Fitting a nanobody to a Tissierellia metallopeptidase family protein

A binding site on a protein rich in charged residues poses a chemical problem: polar groups that give up water need new partners, while nonpolar patches need side chains of matching shape. Here the target was a metallopeptidase family protein from Tissierellia, and the binder was a nanobody of 118 residues.

Target sequence: MRNFPDIDRVQEMLDEIAMGLPKEFFDGLNNGIVLIEEEKFHPETMMNLSKLNIMGEYVREITGNSIRIYYGSFKRLYEGSPEAYIKLRLEDTLLHEFRHHLEHRAGVNDLILEDKRNMERYRERWER

Starting binder: QVQLVQSGGGLVQAGGSLRLSCAASVRADYIANWGWYRQAPGKQRELVADIGRFNIIIYADSGKGRFTISRDNAKNTVYLQMNRLKPEDTAVYYCHAYIRFNPPENAWGQGTQVTVSS

This is the structural model for those sequences.
Amino acid sequence: MRNFPDIDRVQEMLDEIAMGLPKEFFDGLNNGIVLIEEEKFHPETMMNLSKLNIMGEYVREITGNSIRIYYGSFKRLYEGSPEAYIKLRLEDTLLHEFRHHLEHRAGVNDLILEDKRNMERYRERWER
Amino acid sequence: QVQLVQSGGGLVQAGGSLRLSCAASVRADYIANWGWYRQAPGKQRELVADIGRFNIIIYADSGKGRFTISRDNAKNTVYLQMNRLKPEDTAVYYCHAYIRFNPPENAWGQGTQVTVSS
Repeated sequence: MRNFPDIDRVQEMLDEIAMGLPKEFFDGLNNGIVLIEEEKFHPETMMNLSKLNIMGEYVREITGNSIRIYYGSFKRLYEGSPEAYIKLRLEDTLLHEFRHHLEHRAGVNDLILEDKRNMERYRERWER
Repeated sequence: QVQLVQSGGGLVQAGGSLRLSCAASVRADYIANWGWYRQAPGKQRELVADIGRFNIIIYADSGKGRFTISRDNAKNTVYLQMNRLKPEDTAVYYCHAYIRFNPPENAWGQGTQVTVSS
């Protein structure tokens, strides 16, 4: 009886989500999508009574760009939830970080038609 | 039986780099999880890096920031690029694959020695 899927199962869910995304989303994401076992808290809300988890991050480094997904934060926040709900929240987080990636690409390159199409296609998901 | 054939490895000075390769006898499409473990003398085998079918990656802390895993599905091969090597990275490195057959299978490579001298 599991209250939250193990990290290998979450990795599988993220792989399934990624399979459904346009290939061009991954252009320039040279350090990949990294699933991190630890949780992360928002520094400004680290008071004992109101902690806010960081679920994902878009990271720009000299060595490359990556998306980080914090497994520990999902486990803390969604323990006891059905897997379908957890997968939906993982998808929401991953798409949010991809929005940052696409916005960064647009800022360093002229707007390209493919990025405009993807921004429109996913507009509803990203404006939530 | 699925075979994983490793190449790369050897002796390198601290600060150097090595690239490990592991070729599978089955199509990469069947490999759900593919990665690298290592075992130093007197220690338990430990995860180094794992990559899923669609490149969701898990890194162990020991090589984080220095090691990069990738897979080339067209060549049925997974790679581990190891940079800024330290003497504590000295170990036998094992390729591992979890194959989504029915029933599922785990496969291990033969191991390759990596020795980092100071």

All structures and effects on binding were computed predictions, not measurements. A script chose each candidate's substitutions and applied them to the baseline, the best design so far. Numbering runs sequentially along each chain rather than following an antibody scheme, and CDR1, CDR2 and CDR3 are the binder's variable loops.

Candidate 1. A32L+G52L enlarged small residues in CDR1 and CDR2. Neither had assignable contacts, because the starting binder could not be placed reliably on the target. Introduced into this binder, the pair was a predicted setback for binding. The placement remained uncertain and offered no explanation.

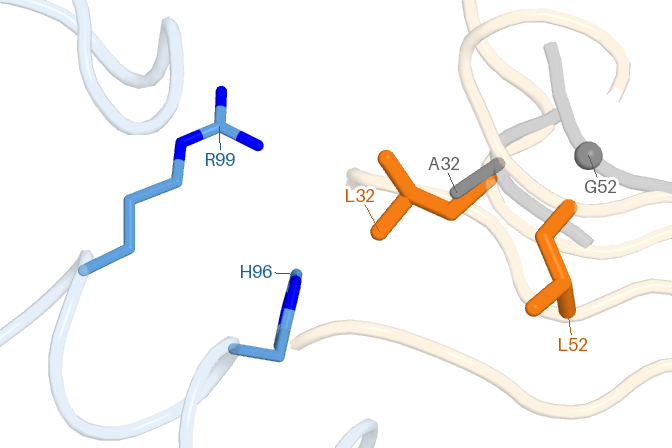
A32L+G52L near target H96 and R99, with the old binder laid onto the new pose, old side chains gray, new ones orange and target residues blue. Throughout, dashed lines are the polar contacts of just the one model drawn; the discussion ignores those that don't recur across predictions.

Candidate 2. F54K+I56S exchanged hydrophobic CDR2 residues, with no known partners, for polar ones. These substitutions disfavored binding in the model. No dependable pose emerged, so a cost from lost nonpolar surface was only a conjecture.

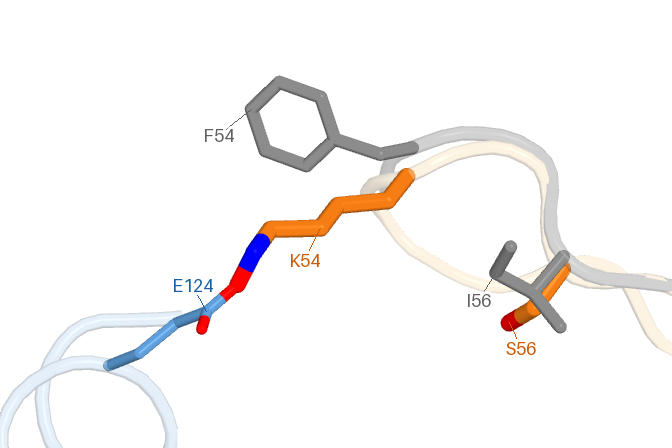
F54K+I56S near target E124, with the old binder overlaid on the new pose.

Candidate 3. F54R+I58M put a positive charge and a flexible side chain into the still unplaced CDR2. Afterward, the binder was predicted to hold the target more loosely than the baseline did. There were no trustworthy contacts to show why.

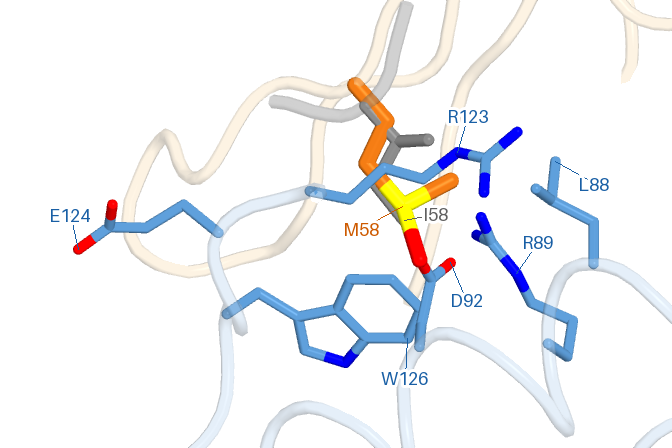
I58M near target L88, R89 and W126, with the old binder overlaid.

Candidate 4. R53P+R100S removed arginines of undetermined role from CDR2 and CDR3. This left the computed hold looser. Proline restricts the backbone, and both substitutions removed positive charge, but without a settled pose neither effect could be blamed.

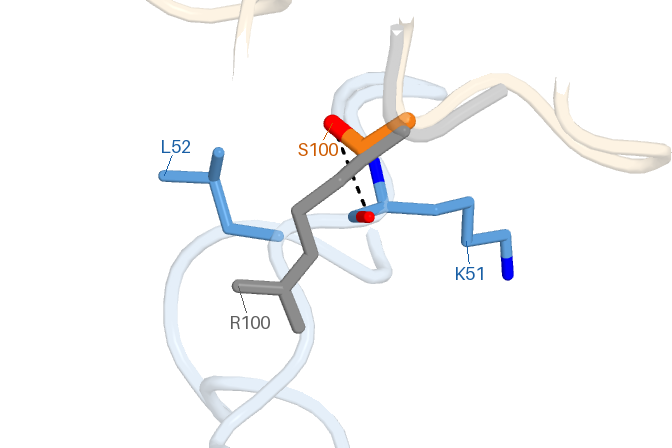
R100S near target K51 and L52, with the old binder overlaid.

Candidate 5. N33H+I57W brought aromatic rings to CDR1 and CDR2 positions with no established contacts. The pair was a setback for predicted binding. The docking stayed too uncertain to interpret, and the starting binder remained the baseline.

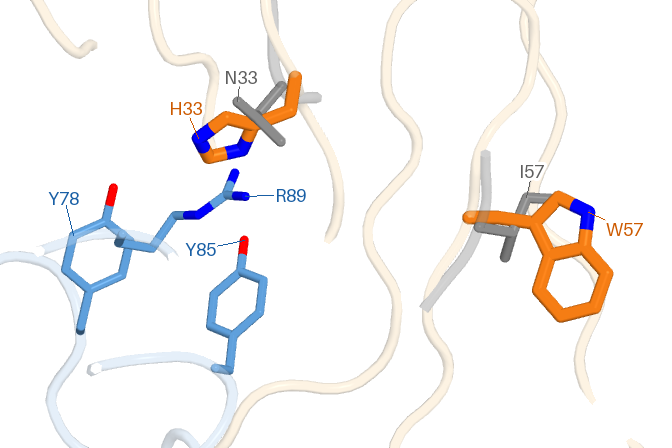
N33H+I57W near target Y78, Y85 and R89, with the old binder overlaid.

Candidate 6. G52A+N55Q added a carbon to each of two CDR2 residues that lacked defined partners. The substitutions strongly favored binding in the model, and this candidate became the baseline. A credible pose appeared, with binder A52 resting against Q11 and D15 of a target helix, and binder Q55 hydrogen bonded, backbone to backbone, to I33 of a target strand. Alanine may have stiffened the loop while filling a shallow space. Leucine, tried there in candidate 1, may have been too bulky, although none of these substitutions was tested alone.

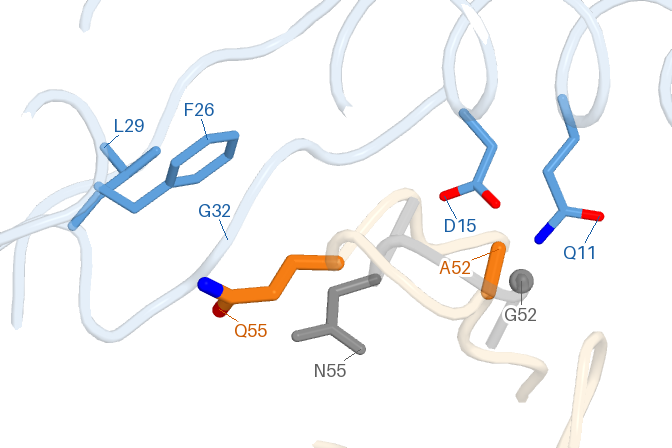
G52A+N55Q with target Q11, D15, F26, L29 and G32.

Candidate 7. I56V+N102G shortened two side chains. Binder I56 had nestled among target Q11, L14, D15 and I33, with a backbone hydrogen bond to Q11, whereas binder N102 had no lasting contact. The modelled binder then held on more loosely than the baseline did. Valine kept the same partners, so the contacts did not explain the loss. Thinner packing or a more mobile CDR3 could have contributed.

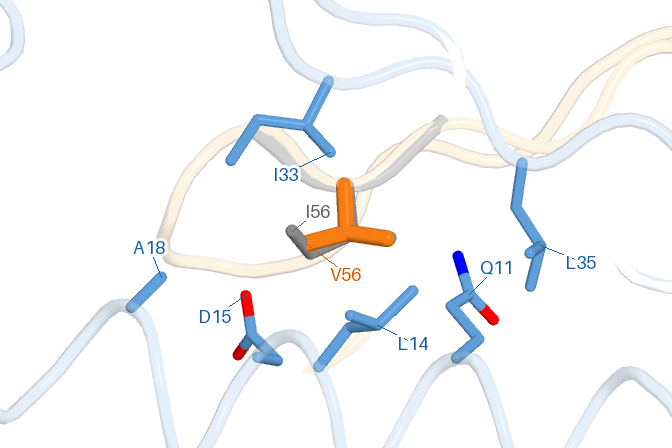
I56V among target Q11, L14, D15 and I33.

Candidate 8. D50L+I56V+I58L+Y59E combined the same valine with further CDR2 changes. Binder D50 had hydrogen bonded to target Q11, binder I58 had touched target I7, Q11 and L35, and binder Y59 had leaned on target V34. The set left the predicted hold far looser, and the defined pose was lost. Leucine's side chain cannot replace aspartate's hydrogen bond, and glutamate is a poor partner for valine, so several losses may have added up.

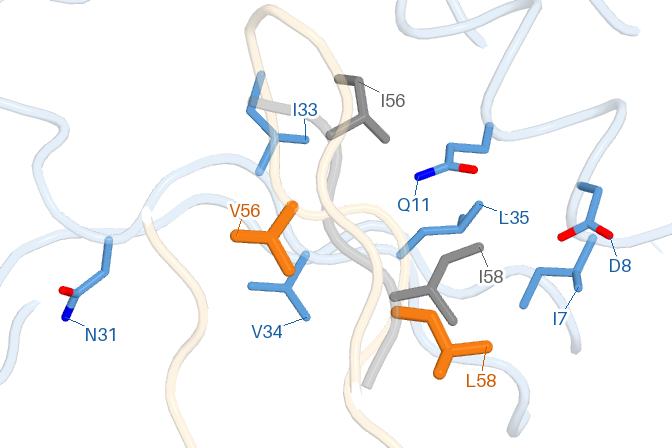
I56V+I58L laid onto the earlier pose, near target I7, Q11, I33 and L35.

Candidate 9. Y30N+I56V replaced a CDR1 tyrosine that had no persistent target contact, along with the isoleucine lying between the target's helix and strand. The pair was a large predicted setback, leaving no reliable placement. The tyrosine may have supported the binder's own loop structure, but its effect was not isolated.

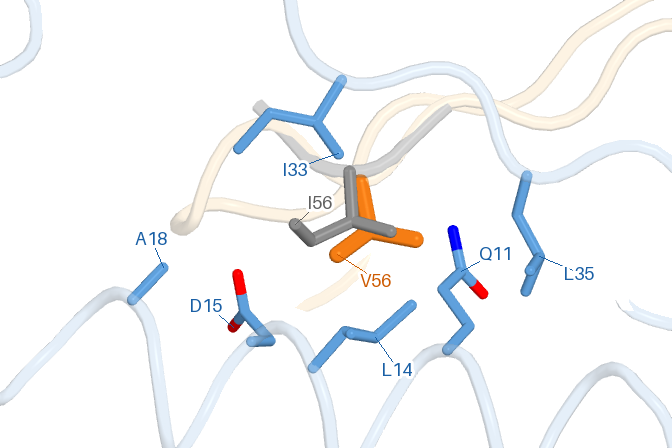
I56V laid onto the earlier pose, near target Q11, L14, D15 and I33.

Candidate 10. F54A+F101L removed two aromatic rings. Binder F54 had lain against target D15, A18 and M19, while binder F101 had no regular partner. The substitutions had a roughly neutral influence on computed binding, and the baseline stood. Alanine preserved a backbone hydrogen bond to target D15 and still touched A18 and M19, which suggested that the ring was dispensable.

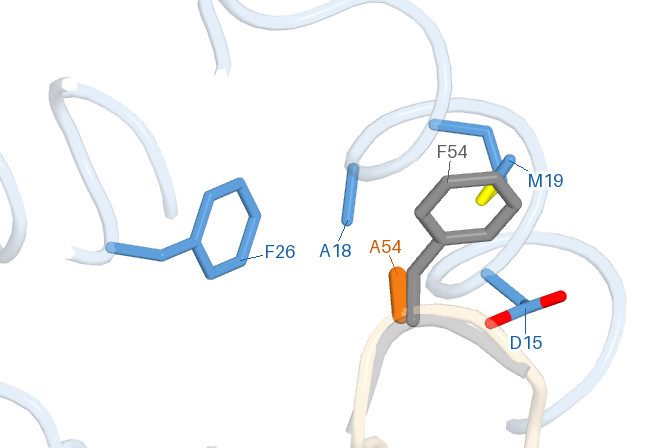
F54A beside target D15, A18, M19 and F26.

Candidate 11. F54A+I56V+I99V+R100K trimmed two CDR2 residues that touched the target helix and conservatively changed two CDR3 residues without stable contacts. The binder was then predicted to hold on more tightly, and all four substitutions were carried forward. Binder A54 touched target A18 and M19, binder V56 retained isoleucine's partners, and both kept their backbone hydrogen bonds. These contacts did not account for the gain, which might have come from a better joint fit or indirectly from CDR3. Valine at position 56 was evidently acceptable in this setting.

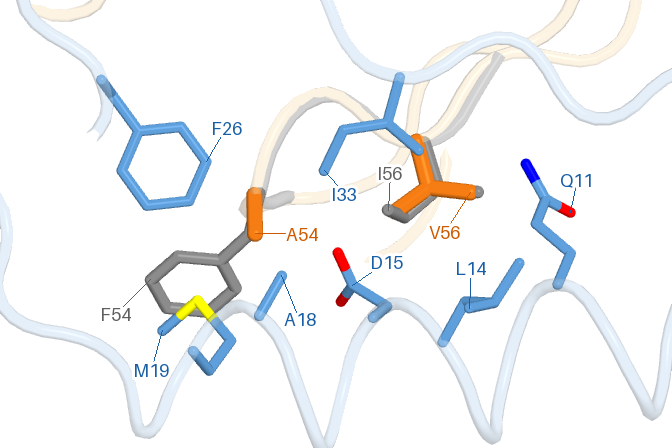
F54A+I56V with target Q11, L14, D15, A18, M19 and I33.

Candidate 12. D50L+V56A replaced the aspartate bonded to target Q11 and the valine that reached target L14 and I33. This left the modelled hold far looser, with no dependable pose. D50L had now appeared in two large losses, consistent with a need for its hydrogen bond, although alanine may also have been too short to span helix and strand.

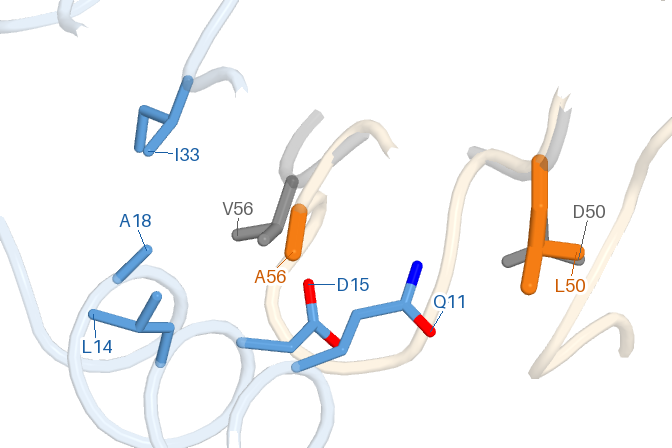
D50L+V56A laid onto the earlier pose, near target Q11, L14 and I33.

Candidate 13. R53N+A54I altered neighbors that both touched target M19 and made backbone hydrogen bonds to target D15. Binder R53 also formed a salt bridge with that aspartate. The pair was a severe setback for predicted binding, and the placement became uncertain. Lost charge pairing was one plausible cause. Size alone was an unlikely problem at binder position 54, which had accepted phenylalanine, but isoleucine's branching near the backbone might have interfered.

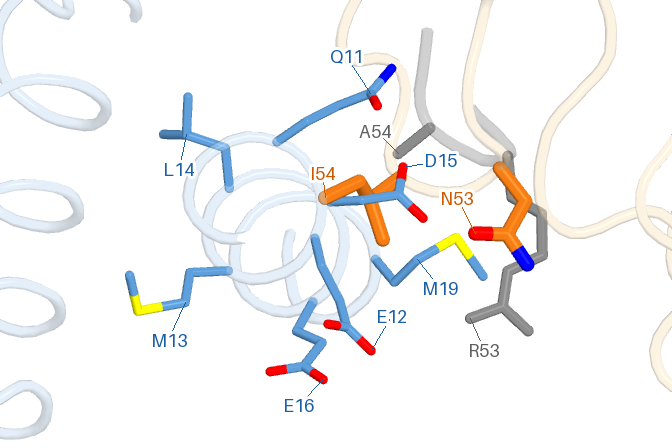
R53N+A54I laid onto the earlier pose, near target E12, D15, E16 and M19.

Candidate 14. D50S+R53E+A54V+Y59M changed residues whose target partners included Q11, D15, A18 and V34, respectively. The set strongly disfavored binding in the model, and no clear pose survived. Glutamate at binder position 53 would probably repel target D15, and valine again put a branch close to the backbone, but the individual costs could not be separated.

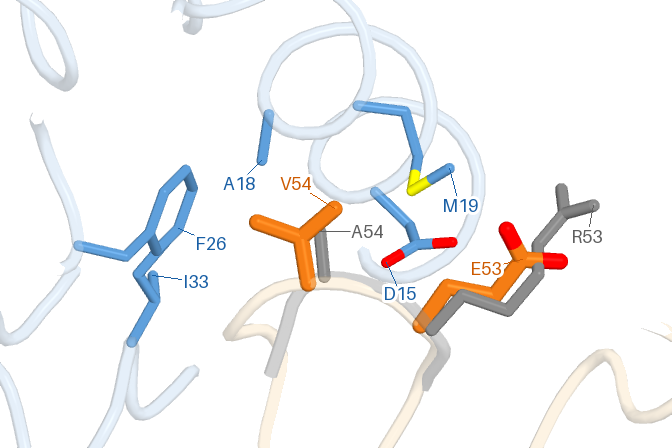
R53E+A54V laid onto the earlier pose, near target D15, A18 and M19.

Candidate 15. Q55F+I57S changed residues whose backbones paired with the target strand, the first at I33 and the second at I33 and L35. The binder was then expected to hold on far more loosely, and it could no longer be placed with confidence. Side chains influence backbone shape, so serine, a weaker strand former than isoleucine, may have loosened the pairing. Phenylalanine may also have fitted poorly.

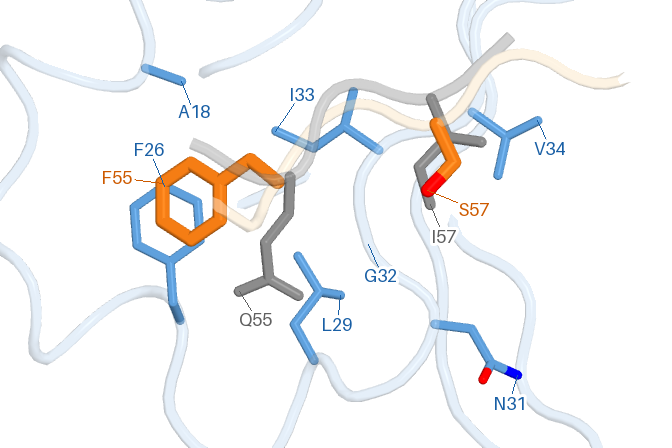
Q55F+I57S laid onto the earlier pose, near target F26, L29, I33 and V34.

Candidate 16. W34F+P103E changed CDR1 and CDR3 residues that made no sustained contact with the target. The pair left the predicted hold tighter and was kept. Neither new residue engaged the target steadily, so the benefit was presumably indirect, perhaps through internal packing or loop shape.

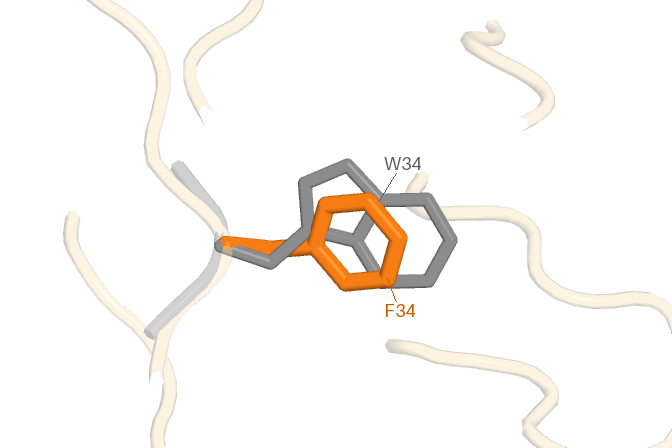
W34F in the binder, with no target residue near enough to be drawn.

Candidate 16 was the best design overall, with far better predicted binding than the start. It carried W34F+G52A+F54A+N55Q+I56V+I99V+R100K+P103E.

Final binder: QVQLVQSGGGLVQAGGSLRLSCAASVRADYIANFGWYRQAPGKQRELVADIARAQVIIYADSGKGRFTISRDNAKNTVYLQMNRLKPEDTAVYYCHAYVKFNEPENAWGQGTQVTVSS

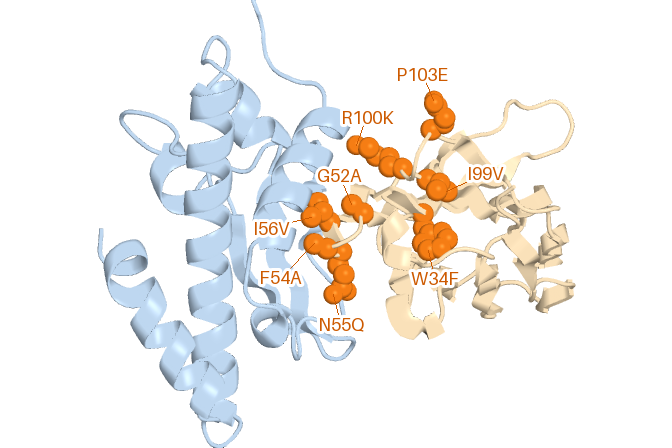
The final complex, with the target pale blue, the binder pale orange and side chains that differ from the start as orange spheres.

For this target, the predictions favored a CDR2 that paired with a strand while covering the adjacent helix. Binder Q55 and I57 supplied the backbone pairing along target I33 and L35. Hydrophobic side chains lay alongside, with valine or isoleucine at binder position 56 against target L14 and I33, binder I58 against target I7 and L35, and binder Y59 against target V34. Alanine suited binder position 52 and sufficed at 54.

Polar partners completed the modelled interface. Binder N33 and D50 hydrogen bonded to target Q11, and binder R53 and A54 made backbone hydrogen bonds to target D15, although the arginine's earlier salt bridge was absent from the final model. In the binder's framework, K64 formed a salt bridge with target E38, while binder D61 placed a like charge near that glutamate; neither position was varied.

The predictions disfavored combinations that replaced binder Y30, D50 or R53, put isoleucine or valine at 54, shrank 56 to alanine, or joined phenylalanine at 55 with serine at 57. Because every candidate carried several substitutions, these preferences remained inferences about the individual positions.